Designing a nanobody against ribosomal protein uL23

The target is bacterial uL23, a protein of the large ribosomal subunit that sits near the exit of the peptide tunnel.

Target sequence: MKDPRDIIKRPIITERTAGMMNDLKYVFEVDIRSNKVEVKKAIEAIFNVKVSNVNTLRVPAKPKRYGRHSGYTSEWKKAFVTLSKDSKPLEFFETV

The site takes in an N-terminal stretch from Asp3 to Ile13, then Met21, Tyr26 and Phe28, a helix end from Ala45 to Asn48, and a C-terminal loop from Lys88 to Thr95.

Starting nanobody: EVQLVESGGGLVQAGGSLRLSCVASGITLGDNPLAWYRQPPGNERDWVATIFYGLRSYADSVKGRFTVSRDNAKNTLYLQMNSLEPEDTATYYCWDKSNDIWGQGTLVTVSS

This is the structural model for those sequences.
């Protein structure tokens, strides 16, 4: 199994995803080659929690422009991780 | 050379507080998943708490009493321990899971 840090890149914290935490759902950027099982195992290893479900979504490349040139953003993968009802929630603190 | 060094342990009466520190050298702790473990005398090493970015998780036995945090500017992981109980007596270790590096431990003794 890959190092969990190689699979889970960062949490995605926005106003919308912060609201999902009330339902034990957390959003992460993950390695684009990862599958649901690898994501589940990585989260469980990092936080010592029990995961009930993982859904993934590829975020497509988006067009962008720089001066006279055009290009695309990189494609990346988002994972929606739901903890088991028996699991403790992850606690989040961020200073603004 | 890479090492993690814990400090802040000692003898404290039940109900007291301690703050443990874990200072890294040779690596930047930064975004790595970081954890505290403890090993009570004669027992196996038990997970205590994890921090990854702003997300934290705690063992049931310490929830509400212990707080894990970090200061990236000081390359330091902290464990604030409040309302200590004799059952918290253990050697406390920090762990950087990404680099698979453990500290040498700091002893906490809680007397009744």
């Amino acid at each position: 199994m890959k190092d969990p840090r190689d699979i889970i890149k960062r949490p995605i914290i926005t106003e919308r995803t912060a609201g999902m935490m009330n339902d034990l759902k957390y959003v992460f950027e993950v390695d684009i080659r990862s599958n649901k099982v690898e994501v589940k195992k990585a989260i469980e290893a990092i936080f010592n929690v029990k995961v009930s479900n993982v859904n993934t979504l590829r975020v497509p490349a988006k067009p962008k422009r720089y001066g006279r040139h055009s290009g695309y953003t990189s494609e990346w993968k988002k994972a929606f991780v739901t903890l088991s009802k028996d699991s403790k929630p992850l606690e989040f603190f961020e200073t603004v | 050379e890479v090492q993690l060094v814990e400090s802040g342990g000692g003898l404290v009466q039940a109900g007291g507080s301690l703050r443990l520190s874990c200072v890294a050298s040779g690596i930047t702790l930064g975004d790595n998943p970081l954890a505290w473990y403890r090993q009570p005398p004669g027992n196996e090493r038990d997970w205590v708490a994890t921090i990854f970015y702003g997300l934290r998780s705690y063992a049931d036995s310490v929830k509400g009493r212990f707080t894990v945090s970090r200061d990236n500017a000081k390359n330091t992981l902290y464990l604030q321990m409040n309302s200590l109980e004799p059952e918290d007596t253990a050697t406390y270790y920090c762990w950087d899971k990404s680099n698979d590096i453990w500290g040498q431990g700091t002893l906490v003794t809680v007397s009744s």

Numbering is sequential along each chain, not by an antibody scheme. Every structure and change in binding here is computed, not measured. All substitutions are in the binder, and each variant is compared with the parent, the best design so far.

Problem: Say we engineer K97H into CDR3. Is the prediction a gain, a loss or no real change in binding?

Solution: A gain, and this variant becomes the parent. Lys97 rests on target Pro4, whereas His97 meets target Arg5 and Ile46. Removing a positive charge near Arg5 may help. Binder Lys63 also gains a salt bridge to target Glu91, while contacts around Arg5 reshuffle.

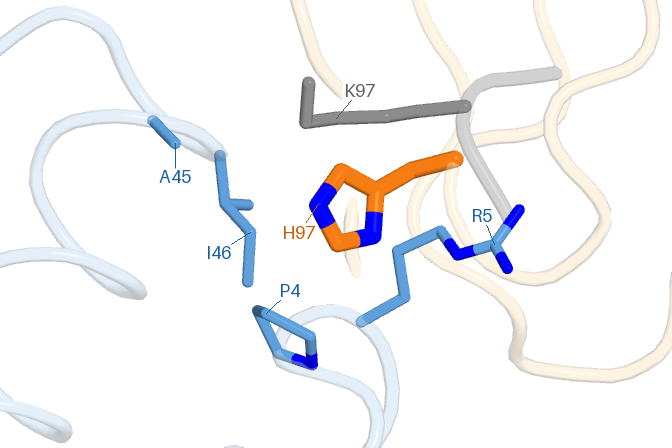
K97H near target Pro4, Arg5 and Ile46, with the old side chain gray, the new one orange and the target blue. These views use one predicted model apiece and draw its polar contacts as dashes; only those that persist from model to model count as bonds in the text.

Problem: Would Y53F, in CDR2, change predicted binding?

Solution: No, hardly at all, so the parent stays. Either ring lies against target Arg10 and Pro11, suggesting that the hydroxyl adds little in this setting.

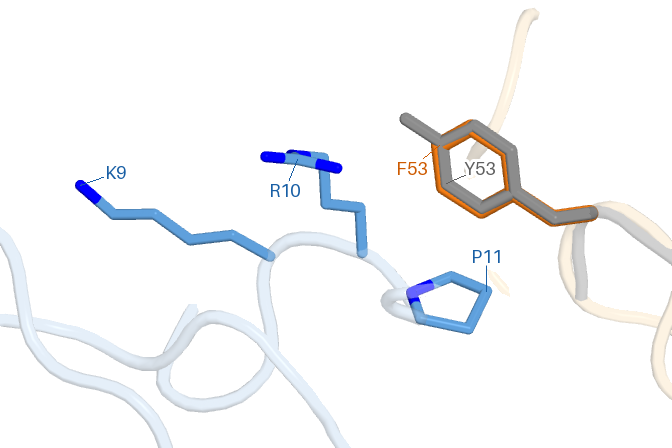
Y53F beside target Lys9, Arg10 and Pro11.

Problem: Could Y58F, in CDR2, cost the binder some modelled grip?

Solution: No, the grip stays much as before, and the parent is kept. Both rings touch target Glu91. Binder Lys63 loses its salt bridge to that residue, at little apparent cost.

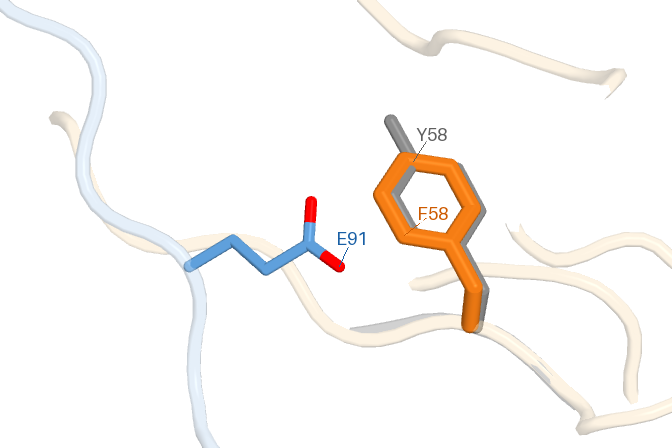
Y58F beside target Glu91.

Problem: Do T50R and S57P in CDR2, with S98V in CDR3, strengthen or weaken the predicted complex?

Solution: They weaken it greatly, leaving no reliable pose. In the parent, Thr50 and Ser57 hydrogen-bond to the backbone of target Ile46 and Phe47, while Ser98 only grazes target Arg5. Arginine may be too long and proline has no hydroxyl, but the blame cannot be divided.

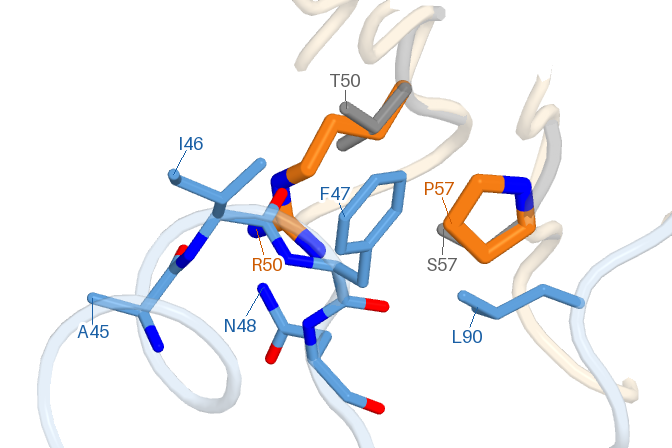
T50R and S57P laid onto the parent's pose, near target Ile46, Phe47 and Asn48.

Problem: Rank the CDR2 variant T50R, Y53H, R56K against the parent: which is predicted to bind more strongly?

Solution: The parent, by far. The variant finds no dependable placement. It alters the ring against target Arg10 and Pro11, the side chain on target Phe93, and again the hydroxyl at target Ile46. T50R is common to both losses, making it a suspect without isolating it.

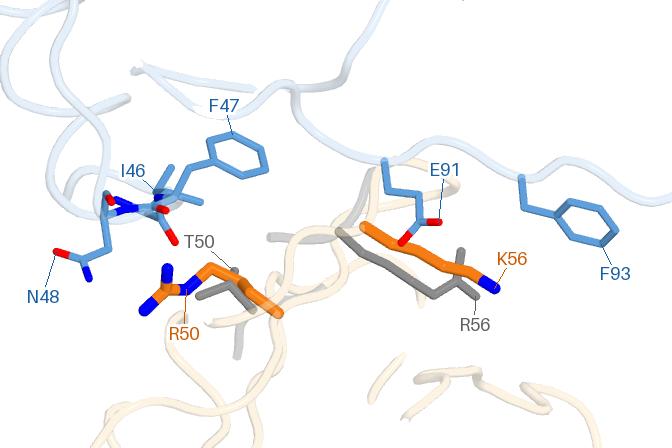
T50R and R56K near target Ile46, Phe47, Glu91 and Phe93.

Problem: Say we put P33L into CDR1. Should we expect a gain, a loss or no real change?

Solution: A predicted loss. Leucine keeps proline's contact with target Ile46 and adds target Arg5, but binder Thr50 leaves target Phe47 and binder Phe52 leaves target Ile8. The larger, more flexible residue may unsettle the neighboring packing.

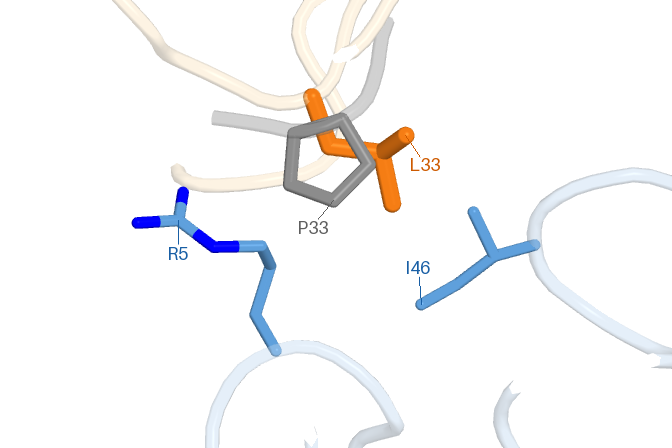
P33L beside target Arg5 and Ile46.

Problem: Would R56K alone make any difference to modelled binding?

Solution: No, essentially none, and the parent stands. Lysine keeps the backbone-to-backbone hydrogen bond with target Glu91 and still lies on target Phe93. Either long, basic side chain seems to serve, so R56K alone does not explain the earlier triple's loss.

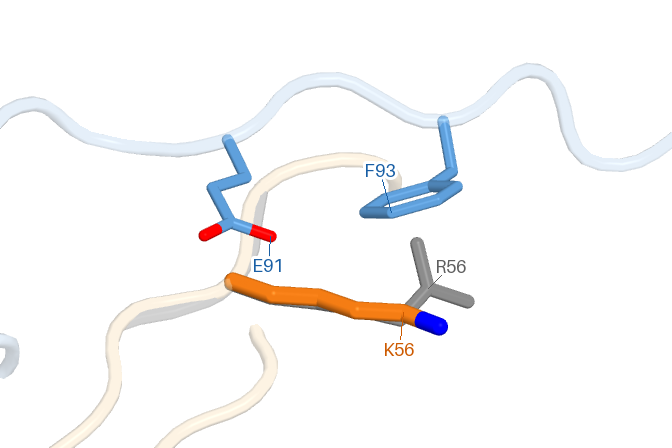
R56K beside target Glu91 and Phe93.

Problem: Could F52M, in CDR2, loosen the predicted grip?

Solution: Yes, it loosens. Phe52 spans target Ile8, Arg10, Pro11 and Phe47, while methionine reaches only Ile8 and Phe47. A flat ring probably covers this surface better than a slender chain.

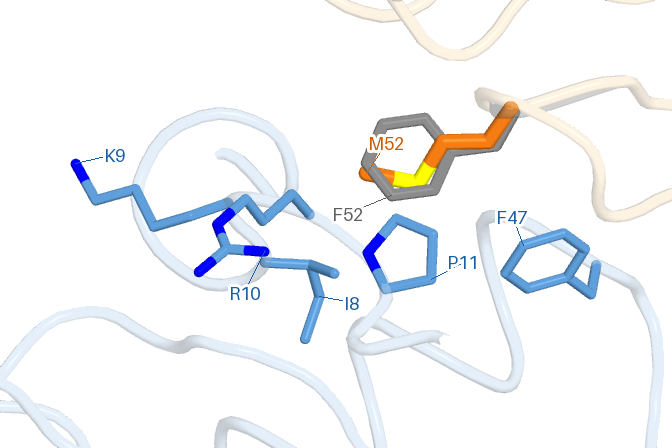
F52M among target Ile8, Arg10, Pro11 and Phe47.

Problem: Do Y53F and L55F in CDR2, with H97M in CDR3, strengthen or weaken the modelled complex?

Solution: They strengthen it, and all three pass into the new parent. Leu55 sits among target Pro11, Phe28, Phe47, Leu90 and Phe92. Phe55 keeps these and adds target Ile13, Met21 and Tyr26, apparently filling a hydrophobic pocket more fully. Met97 stays on target Ile46 and trades Arg5 for Pro4, while Phe53 packs as tyrosine did. Binder Asn32 gains a hydrogen bond to target Arg5. The pocket is an attractive explanation, but the credit belongs to the set.

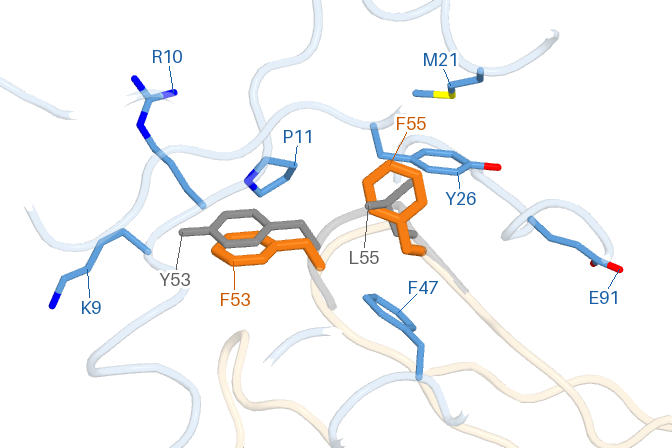
L55F and Y53F near target Arg10, Pro11, Met21, Tyr26 and Phe47.

Problem: Rank the reversal F53Y against the parent: which looks stronger in the model?

Solution: The parent. Tyrosine keeps the packing on target Arg10 and Pro11 and even adds a hydrogen bond to the backbone of target Lys9, so the contacts do not explain the loss. Since the two rings were equivalent earlier, the preference seems to depend on the surrounding sequence.

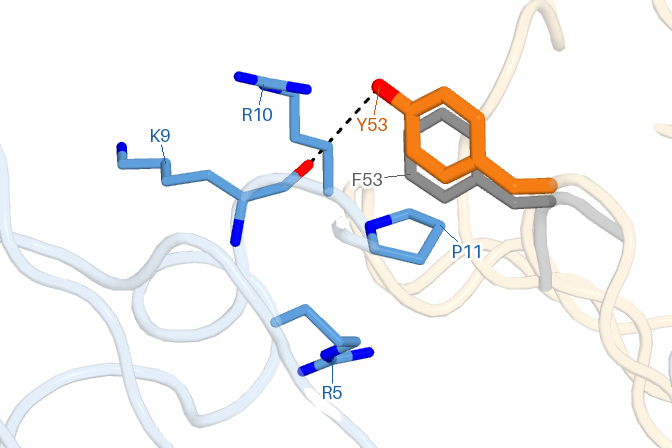
F53Y beside target Lys9, Arg10 and Pro11.

Problem: Say we introduce G54N into CDR2. Predicted gain, loss or no real change?

Solution: A gain, and Asn54 is carried forward. Glycine offers only a backbone hydrogen bond to target Phe93. Asparagine keeps it, adds a side-chain bond to the same residue's backbone, and touches target Phe92. Binder Ile51 now meets Phe93, and binder Arg56 forms a salt bridge with target Glu91. The small amide plausibly fastens CDR2 to the target's C-terminal loop.

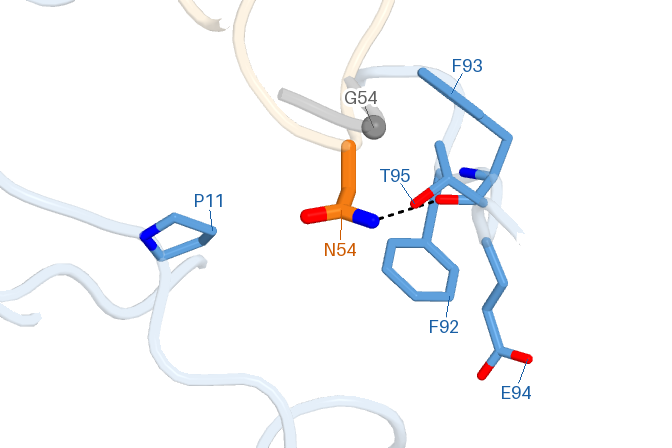
G54N beside target Phe92, Phe93 and Glu94.

Problem: Would I51P, F53V and S57R, all in CDR2, alter predicted binding?

Solution: Yes, it is much weaker, with no trustworthy pose. The parent has Ile51 on target Phe93, Phe53 along target Lys9 to Pro11, and Ser57 bonded to the backbone of target Phe47. A proline kink, a lost ring or a bulky replacement for serine could each contribute.

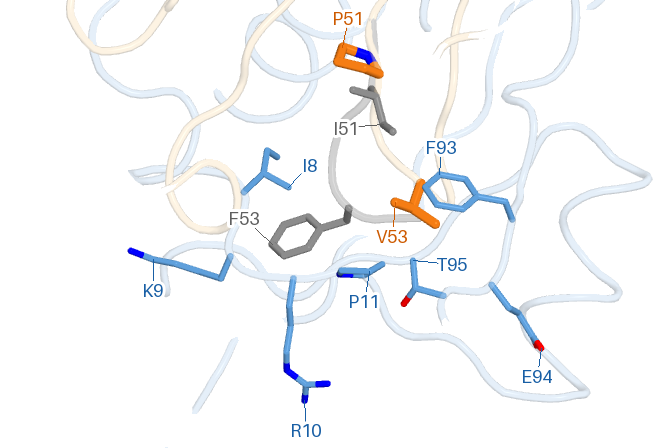
F53V and I51P laid onto the parent's pose, near target Arg10, Pro11 and Phe93.

Problem: Could F52W, F53S and R56M together cost the binder some predicted grip?

Solution: Yes, a great deal, and no pose is convincing. Tryptophan may crowd the space Phe52 occupies by target Ile8, Ile46 and Phe47. Serine gives up the ring on target Pro11, and methionine cannot form the salt bridge to target Glu91. Their effects are not separated.

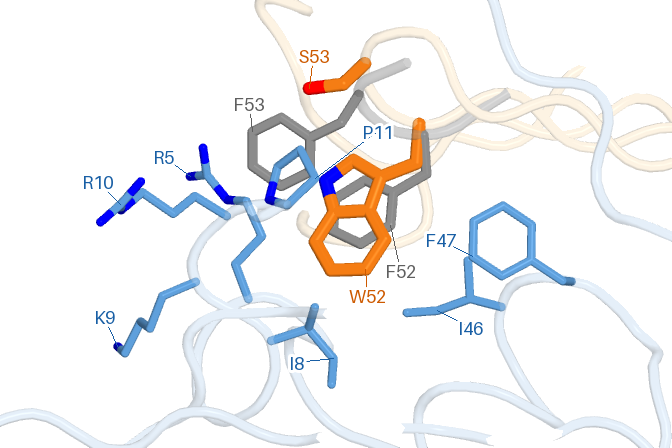
F52W and F53S laid onto the parent's pose, near target Ile8, Pro11, Ile46 and Phe47.

Problem: Do F52I, N54M and Y58R strengthen or weaken the computed complex?

Solution: They weaken it sharply, and its arrangement is uncertain. The variant gives up the ring on target Ile8 and Phe47 and the amide bonded to target Phe93. Tyr58 only brushes target Glu91, so the first two substitutions seem likelier causes, though unproven.

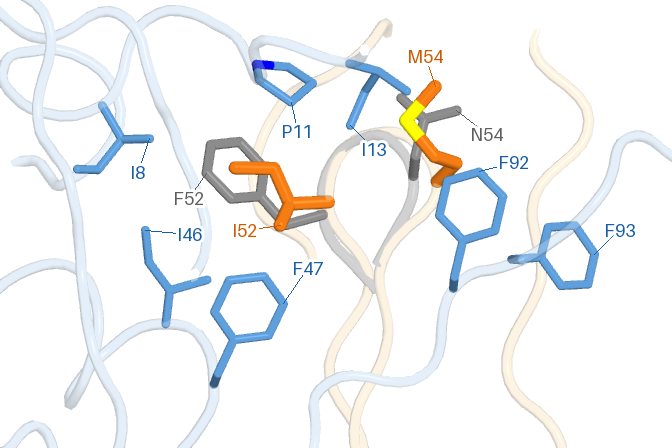
N54M and F52I near target Ile8, Phe47, Phe92 and Phe93.

Problem: Rank M97L against the parent: which is expected to bind more strongly?

Solution: The parent, by a wide margin. Leucine keeps target Ile46 but misses target Pro4. Binder Ser98 also loses its hydrogen bond to target Asp3, and binder Arg56 its salt bridge. Branching may fit poorly here, since lysine, histidine and methionine all appear in favored designs, but the contacts only partly explain so large a drop.

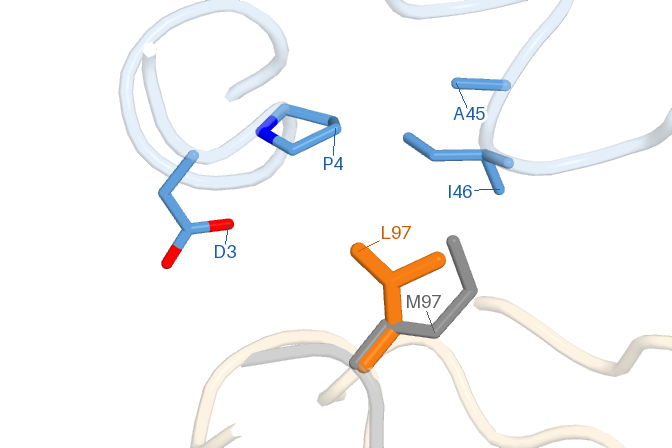
M97L near target Asp3, Pro4 and Ile46.

Problem: Say we combine F53I, F55Y and S57D. Does the model give a gain, a loss or no real change?

Solution: A large loss, with the binder in a different pose. Tyr55 lies outside the pocket, against target Thr17, Met20, Val27 and Phe80, and hydrogen-bonds to target Lys78. Asp57 leaves target Phe47 for a salt bridge with Lys78, and Ile53 moves to target Met20 and Lys25. A hydroxyl in a greasy pocket or a charge beside backbone oxygens might disfavor the original site, though neither is tested alone.

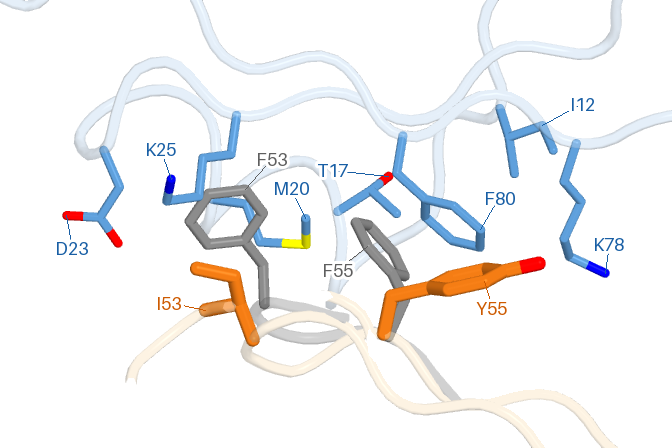
F55Y and F53I near target Thr17, Met20, Lys25 and Lys78, with the parent laid onto the variant's pose.

Problem: Would S98F leave the binder holding the target any differently in the model?

Solution: Yes, more weakly. Serine's hydrogen bond to target Asp3 gives way to a ring on target Arg5, and binder Pro33 and Phe52 lose touch with that arginine. This charged edge seems better suited to a small polar residue.

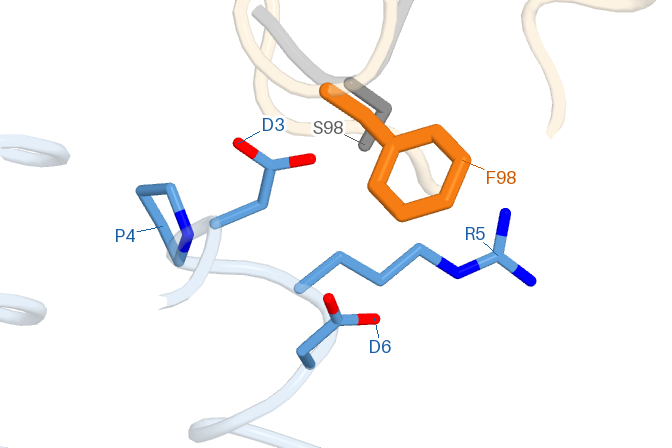
S98F near target Asp3, Pro4 and Arg5.

Problem: Could F55G cost the binder some of its expected grip?

Solution: Yes, the grip loosens drastically, and no credible pose remains. Glycine has nothing to put in the pocket lined by target Tyr26, Phe28, Phe47, Leu90 and Phe92, and may also make the loop floppier. As a lone substitution, it points to this side chain as an anchor.

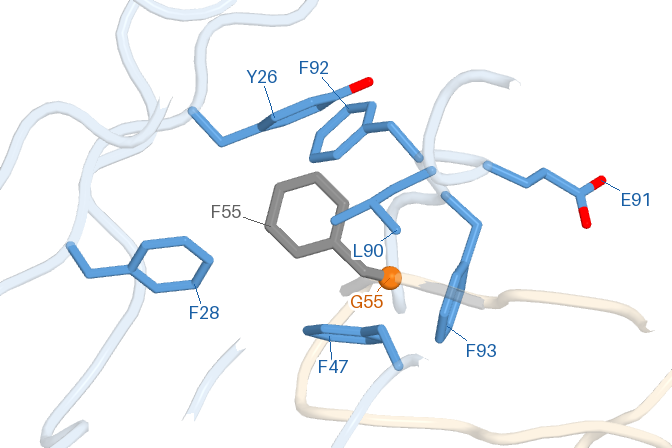
F55G laid onto the parent's pose, near target Tyr26, Phe28, Phe47, Leu90 and Phe92.

Problem: Do P33W, T50I and F53N strengthen or weaken the predicted complex?

Solution: They weaken it severely, with no well-defined pose. Tryptophan may not fit where Pro33 meets target Pro4, Arg5 and Ile46. Isoleucine lacks the hydroxyl that bonds to Ile46, and asparagine removes the ring on target Pro11. No single culprit can be named.

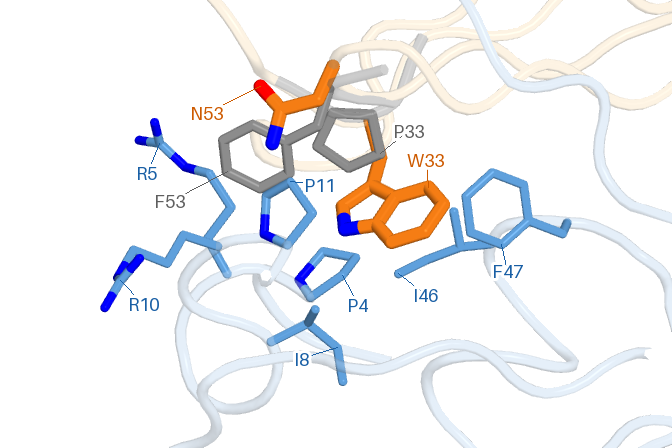
P33W and F53N laid onto the parent's pose, near target Pro4, Arg5, Pro11 and Ile46.

The best design is the G54N variant, which differs from the start by Y53F, G54N, L55F and K97M. It is predicted to bind far more strongly than the start, with a confidently modelled interface.

Final nanobody: EVQLVESGGGLVQAGGSLRLSCVASGITLGDNPLAWYRQPPGNERDWVATIFFNFRSYADSVKGRFTVSRDNAKNTLYLQMNSLEPEDTATYYCWDMSNDIWGQGTLVTVSS

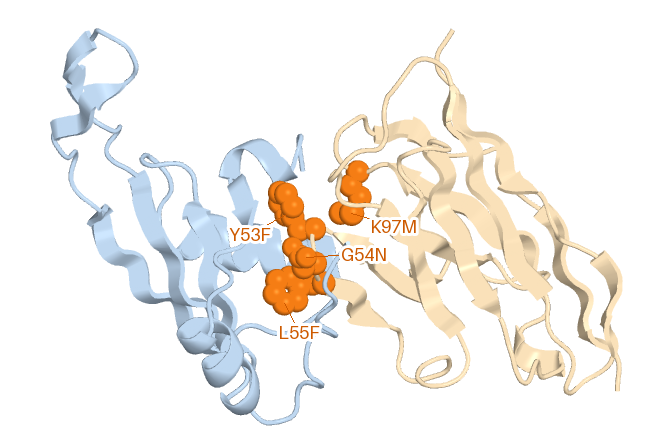
The final complex, with the target pale blue, the binder pale orange and the side chains that differ from the start as orange spheres.

The predictions favor an interface carried by CDR2. Binder position 55 needs a large hydrophobic side chain, phenylalanine in the best design, for the pocket around target Phe28, Phe47 and Phe92. Phenylalanines at binder positions 52 and 53 cover the neighboring surface, including target Ile8 and Pro11. Around this core, binder Thr50, Asn54 and Ser57 offer small polar groups to the target's backbone, although only Asn54 is tested alone. A long basic residue suits binder position 56, near target Glu91, while position 58 tolerates losing its hydroxyl.

At the target's N-terminal edge, the models favor binder Pro33, Met97 and Ser98. They argue against extra bulk at 33 or 98, leucine at 97, giving up the ring at 52, emptying the pocket, or replacing several CDR2 contact residues at once with very different chemistry.